Side-chain substitutions in a minibinder against ribosomal protein bL17

The target was large ribosomal subunit protein bL17.

Target sequence: MRHRVGGWKLGRNTEHRRALLRNLVTSLIVEERIETTVPKAKAMRPHVEKMITLGKQGNVAARRQAAAYLMTSEAVDKLFNTISPRFGDREGGYLRIVRTGFRPGDGGEKAFIELLGSEKIIDEKREKRAAARAKRAEDNRKALEAQQAQAEAETTGETKA

Starting binder sequence: SEEEELKELVEKALKIFKEGLSEEFYNHVVNAVKDLDYEDKLDALFYVMMIDVDGLPEEYEGLSQEELYEKFKEFLREQ

In silico complex, binder last:
């Protein structure tokens, strides 16, 4: 088995994959949850954790390092102002990868990757639960109204028009 | 001098980046570090390399950031 010395390379044939990862990391910091494939989610993890570590340091040098990698100032600002303060007393464990099934056709395994403690995701879950309860209640009300209307029609026998 | 060595290492790192990165991202990186002195430039370029590299050997697993930085500088000297 060959031993490889010095792995510091940026191959041109992999630049599209690296650009995709940089954009995914930037998007995750802005959106706090994205859907992708399991291999991409795993590849992103160390990069995201390194960015959060920079945000926790909070000094000018750390900000400049993050700004060199992240593609937008919005992502840098959110990392330092919102995301990293969330993790001030924690070392690691900032994100979660949740497998969600397989894509049709090619069978690639899908996943969410999300930052822990996102108010946006928590609020979305609460809204979905509330909508589901409202729909169930509406469905039950409509079924009861239809049952009552049918029973009333059966008992009166004097239907006009 | 120490400053001249740092300048040479920064130049070697930027040459690798220019050849390996898209023109858009290369220009982004250059612009992000342009006002830093050579020590801070090299440190920032190290972080870009660490995040954007196509993987590192298994023997680097468990090394500290400081140890990895020294390995990066050794690599640049060989270029």

Every structure and outcome described here came from prediction, and none from measurement.

The first mutant carried Y47->F in the binder's third helix, where tyrosine had rested against target L54 and Q65. The predicted verdict on binding was strongly unfavorable, and the starting sequence remained the working design. The mutant could not be placed reliably on the target, so no contacts explained why losing the hydroxyl cost so much in this background.

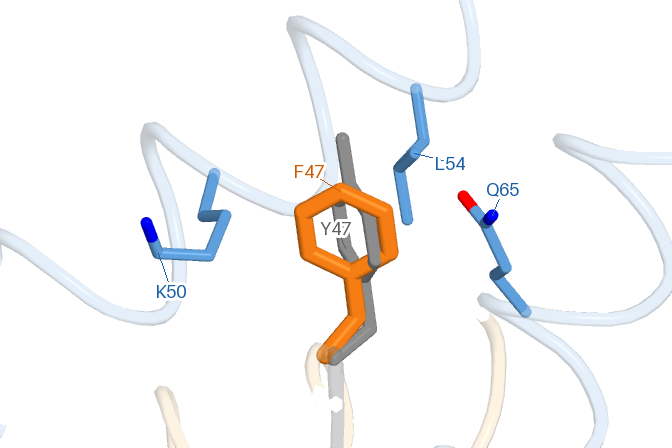
Y47->F overlaid on the earlier pose, with the old side chain gray, the new one orange, and target K50, L54 and Q65 blue. In every panel, a dashed line is a polar contact in that particular model; only those that persist from model to model count as bonds in the text.

L36->Y changed a binder loop residue that only grazed target R64. This mutant was predicted to engage the target far more tightly, and it became the working design. Tyrosine lay against R64, and binder D40 gained a salt bridge to the same arginine. Binder L21 and H28 also reached target E15 and M71, while binder A32 left target A68. The broad ring probably suited arginine's flat guanidinium group, though the gain may have come partly from these other adjustments.

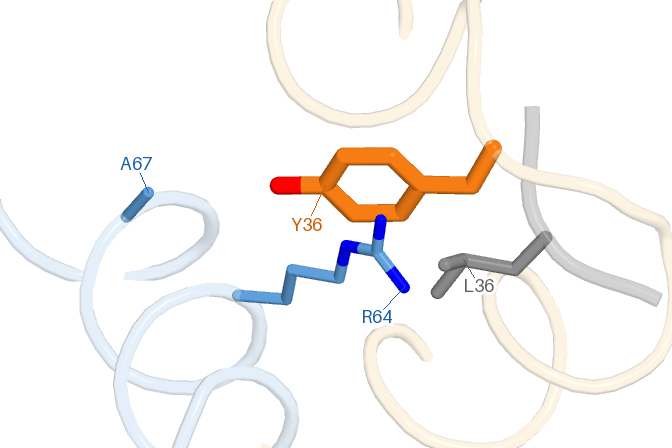
L36->Y beside target R64 and A67.

Y36->M and P57->D together replaced the ring lying on target R64 and a loop proline that brushed target G7. Binding was expected to fall sharply, and neither was kept. No dependable bound structure emerged, leaving the loss unexplained and the two effects inseparable.

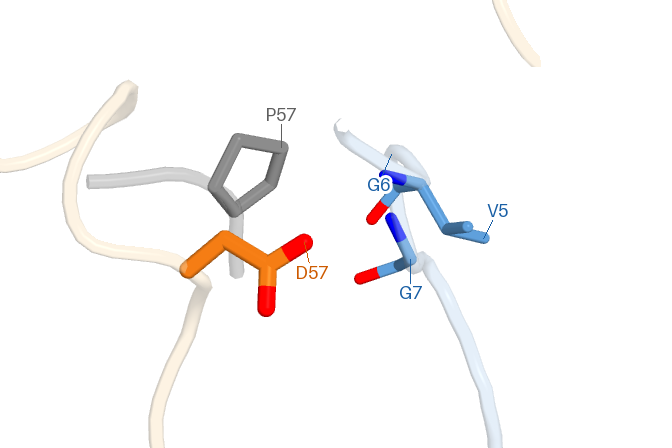
P57->D overlaid on the earlier pose, near target V5, G6 and G7.

The next mutant paired Y36->M, at the contact with target R64, with V53->S, at a loop valine that skimmed target G7 through L10. Swapping these in left a much weaker predicted binder, which was set aside. Methionine still met R64, and serine lightly touched target K9, L10 and R18, but binder L21 lost target E15 and binder Y47 lost target M51. A small polar residue may have supported the loop poorly, although serine was not tested alone.

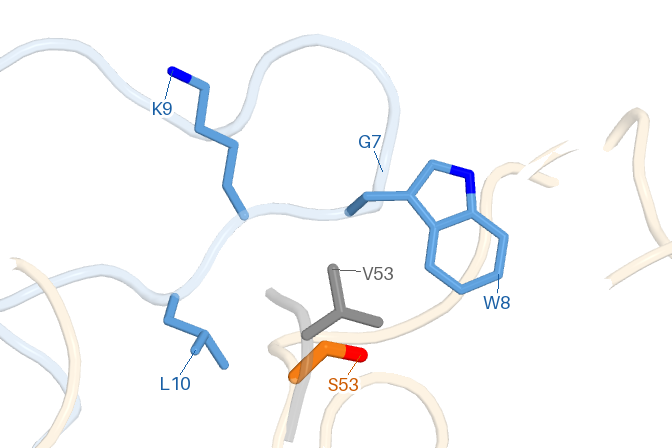
V53->S beside target G7, W8, K9 and L10.

E58->D shortened a binder loop residue that formed a salt bridge with target R4. With this substitution, computed affinity held about steady, and the working design was unchanged. Aspartate gave up the bridge and only grazed target H3, suggesting that the charge pair had contributed little.

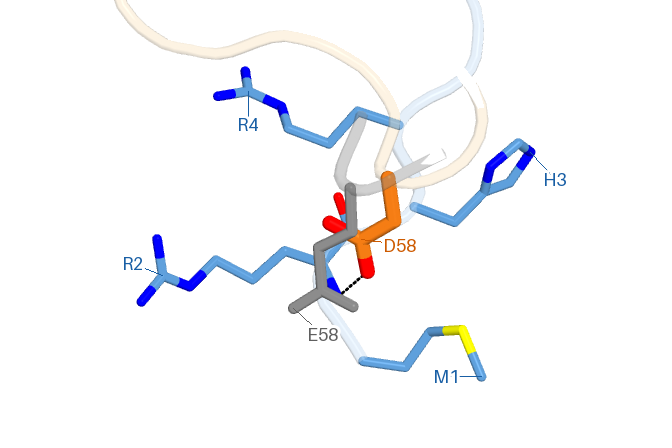
E58->D near target M1, R2, H3 and R4.

G20->K added a side chain at the end of the binder's first helix, where the glycine backbone hydrogen-bonded to target R18. The modelled verdict was strongly unfavorable, so glycine stayed. Lysine preserved that bond and leaned on target L10, while binder F75 reached target V5. These contacts did not account for the loss.

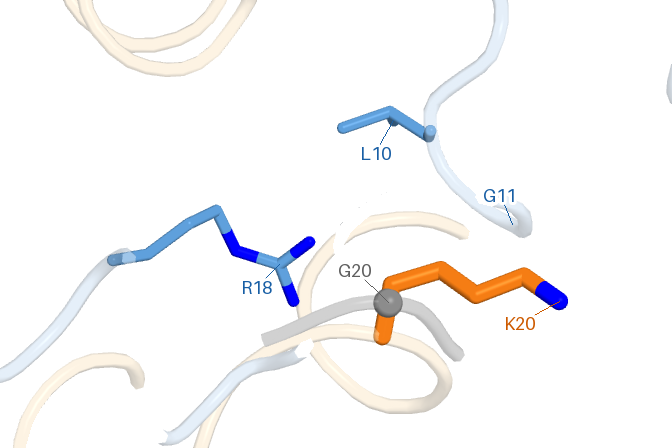
G20->K beside target L10, G11 and R18.

Y47->F was then combined with V53->P. The tyrosine had sat against target M51, L54 and Q65, and the valine had skimmed target G7 through L10. The binder bearing both was predicted to engage more tightly and became the working design. Its pose shifted, with phenylalanine keeping the same partners and proline settling against target R17, R18 and L21. Binder I16 met target L10, and binder E24 and H28 bonded to target R22, while some contacts with target E15 and M71 disappeared. Since Y47->F alone had fared badly, proline plausibly helped by shaping the loop, but that earlier mutant also lacked binder Y36.

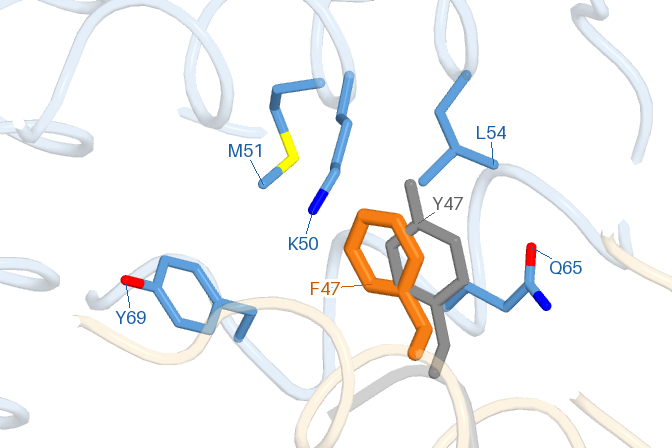
Y47->F among target K50, M51, L54, Q65 and Y69.

S1->G and M49->H altered the binder's amino terminus, which had no lasting target contact, and a third-helix methionine lying against target W8 and L10. The exchange produced a far weaker binder in the prediction and was dropped. Histidine touched target W8, K9 and L10, but binder E24 and H28 lost target R22 as the older contacts with target E15 and M71 returned. A polar ring probably suited this hydrophobic patch less than methionine did, though its effect was not isolated.

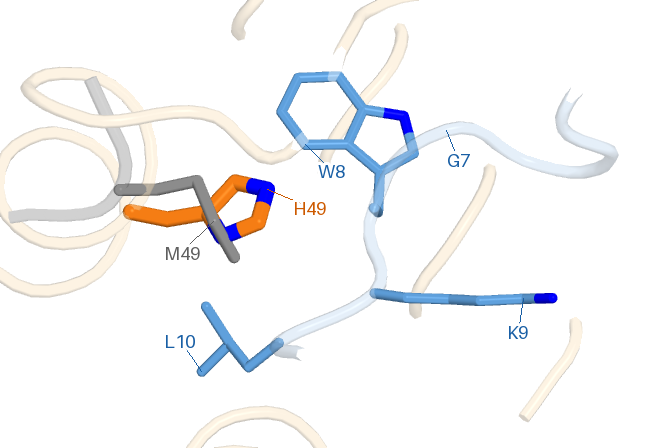
M49->H beside target G7, W8, K9 and L10.

D43->R and I51->M both lay in the third helix. The aspartate had made a backbone hydrogen bond with target Q65, and the isoleucine had contacted target L21, H47 and Y69. With this pair, predicted affinity rose, and both entered the working design. Arginine rested on Q65, while methionine fitted among target H47, K50, M51 and Y69 and made a backbone hydrogen bond with H47, as binder D52 had before. Binder D54 also gained a hydrogen bond to target T14. Longer, flexible side chains may have followed this surface better, but neither could be credited alone.

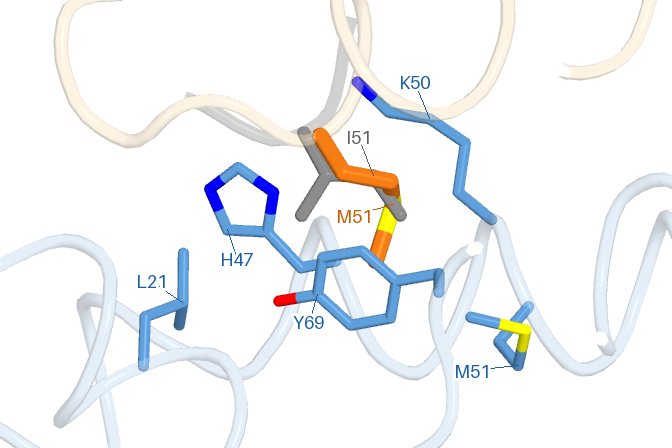
Binder I51->M among target L21, H47, K50, M51 and Y69.

K71->Y replaced a fourth-helix lysine in marginal contact with target W8. The computed verdict was neutral, and lysine was retained. Tyrosine reached target V5 while binder I16 lost target L10, perhaps an even trade.

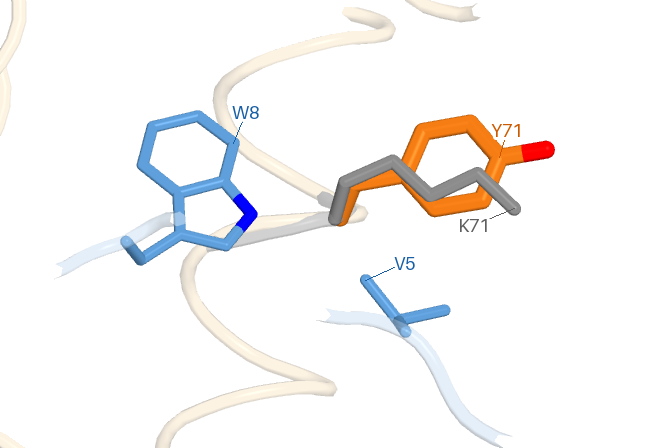
K71->Y near target V5 and W8.

Y36->M was next made alone, at a tyrosine that now both lay on target R64 and hydrogen-bonded to its backbone. The mutant was predicted to bind about as tightly as the working design, which kept tyrosine. Methionine still covered R64, although binder D40 lost its bridge there and binder R43 left target Q65. An aromatic ring thus seemed dispensable here. This cast suspicion on P57->D and V53->S in the earlier pairs, though the background had since changed.

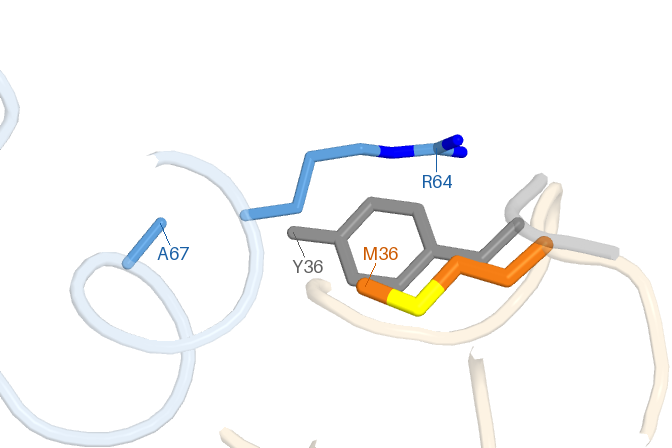
Y36->M beside target R64 and A67.

G20->R replaced the first-helix glycine whose backbone bonded to target R18. Binding was expected to hold, and the substitution was not adopted. Arginine kept that bond, lay against target L10 and hydrogen-bonded to its backbone. These gains may have been offset by the nearby positive charge of target R12 and by lost contacts from binder I16 and D54 to target L10 and T14.

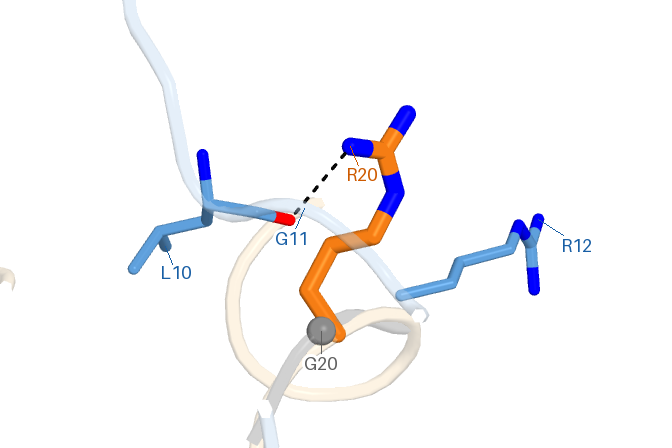
G20->R beside target L10, G11 and R12.

G20->K, at the same backbone contact, was paired with V33->I, at a second-helix valine that brushed target A68. Swapping them in left an about equally good predicted binder, and the working design stood. Lysine kept the bond to target R18 and touched target L10 and G11, while isoleucine still scarcely reached A68. Lysine's earlier penalty did not recur, possibly because the pose had shifted or because isoleucine compensated.

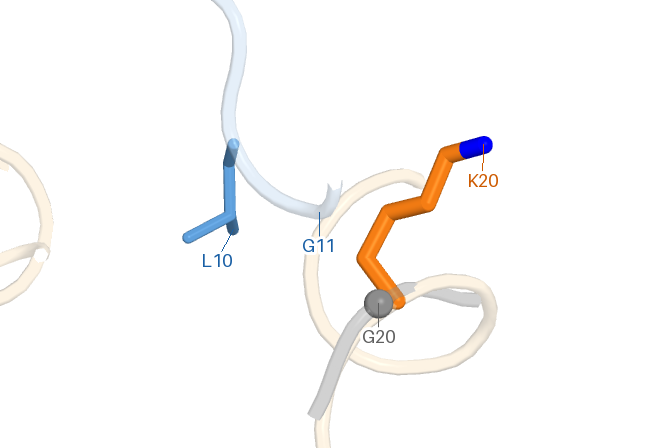
G20->K beside target L10 and G11.

F46->L and D52->G changed a third-helix ring resting on target W8 and a loop aspartate that touched target L10 and formed a salt bridge with target R18. Modelled affinity stayed roughly level, and neither was carried forward. Leucine maintained the W8 contact, and glycine made a backbone hydrogen bond with target H47, while binder G20 and F25 lost target R18. The new bond, with added packing of binder F47 on target Y69, may have balanced the losses.

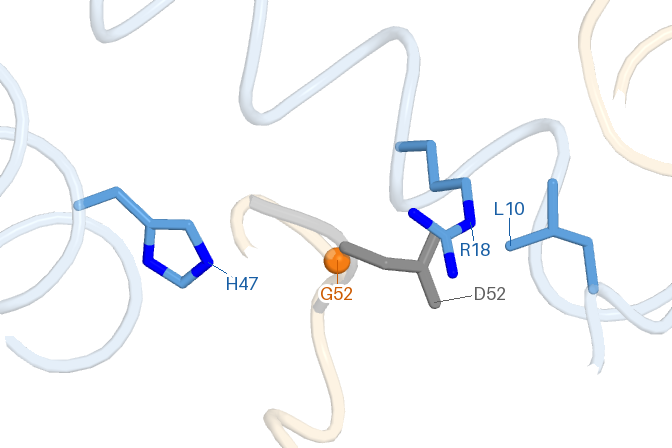
D52->G near target L10, R18 and H47.

D54->S and E58->D lay in the same binder loop. D54 had hydrogen-bonded to target T14 and paired with target R17, whereas E58 no longer had a stable partner. The predicted verdict was neutral, leaving the working design in place. Serine made only glancing contacts around T14, and the new aspartate made no lasting ones. The lost polar bonds were probably worth little, as often happens where water competes for them.

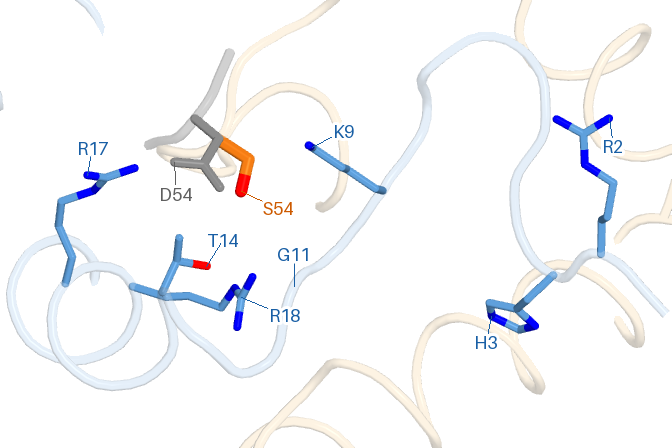
D54->S near target K9, G11, T14, R17 and R18.

V29->T and F72->E replaced a second-helix valine that grazed target A68 and a fourth-helix phenylalanine set against target W8. This binder was predicted to engage less tightly than the working design and was not kept. Its pose moved, with threonine hydrogen-bonding to target R22 and glutamate bonding to target R4 and W8. Binder G20 and F25 lost target R18, and binder E24 lost R22. The new polar bonds may have been a poor exchange for hydrophobic packing, though either substitution could have been responsible.

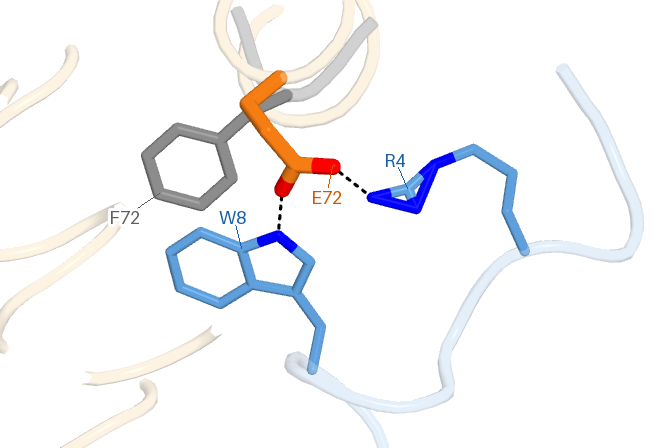
F72->E beside target R4 and W8.

R43->K and D54->T altered the third-helix arginine on target Q65 and the loop aspartate bonded to target T14 and R17. Binding was expected to remain about the same, and neither was adopted. Lysine preserved the Q65 contact, while threonine only brushed target K9 and T14, again suggesting that the aspartate's bonds were dispensable.

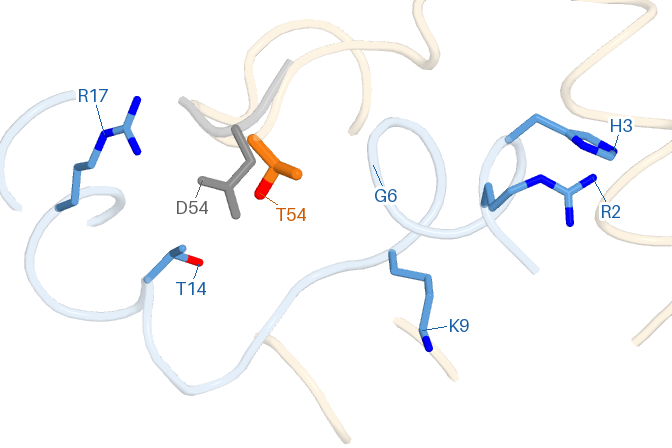
D54->T near target K9, T14 and R17.

The best design overall carried L36->Y, D43->R, Y47->F, I51->M and V53->P. It was predicted to bind far better than the starting sequence, with a confidently modelled interface.

Final binder sequence: SEEEELKELVEKALKIFKEGLSEEFYNHVVNAVKDYDYEDKLRALFFVMMMDPDGLPEEYEGLSQEELYEKFKEFLREQ

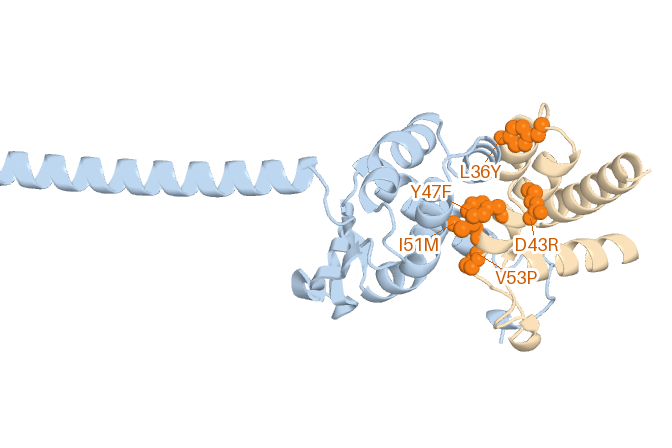
The final complex, with the target pale blue, the binder pale orange, and side chains that differ from the start as orange spheres.

The predictions favored a hydrophobic surround for target W8, supplied by binder F46, M49, M50, L56, Y60, F72 and F75, with binder I16, F17, L21 and M49 covering target L10. Against the target's helices, they favored binder F47 together with P53, the proline meeting target R17, R18 and L21. They also favored the pairing of a flexible methionine at binder position 51, near target H47 and Y69, with a long side chain at 43, on target Q65. Target R64 was better served by tyrosine than leucine at binder position 36, with methionine comparable in the final background.

Individual salt bridges from binder positions 52, 54 and 58 appeared to matter less, and long basic side chains at position 20 were at best no better than glycine. The predictions argued against putting polar or charged residues in place of the binder's nonpolar ones at 49, 53, 57 and 72, although each such change came with a second substitution. Y47->F and G20->K fared differently in different company, so these preferences were best read in the context of the surrounding sequence and pose.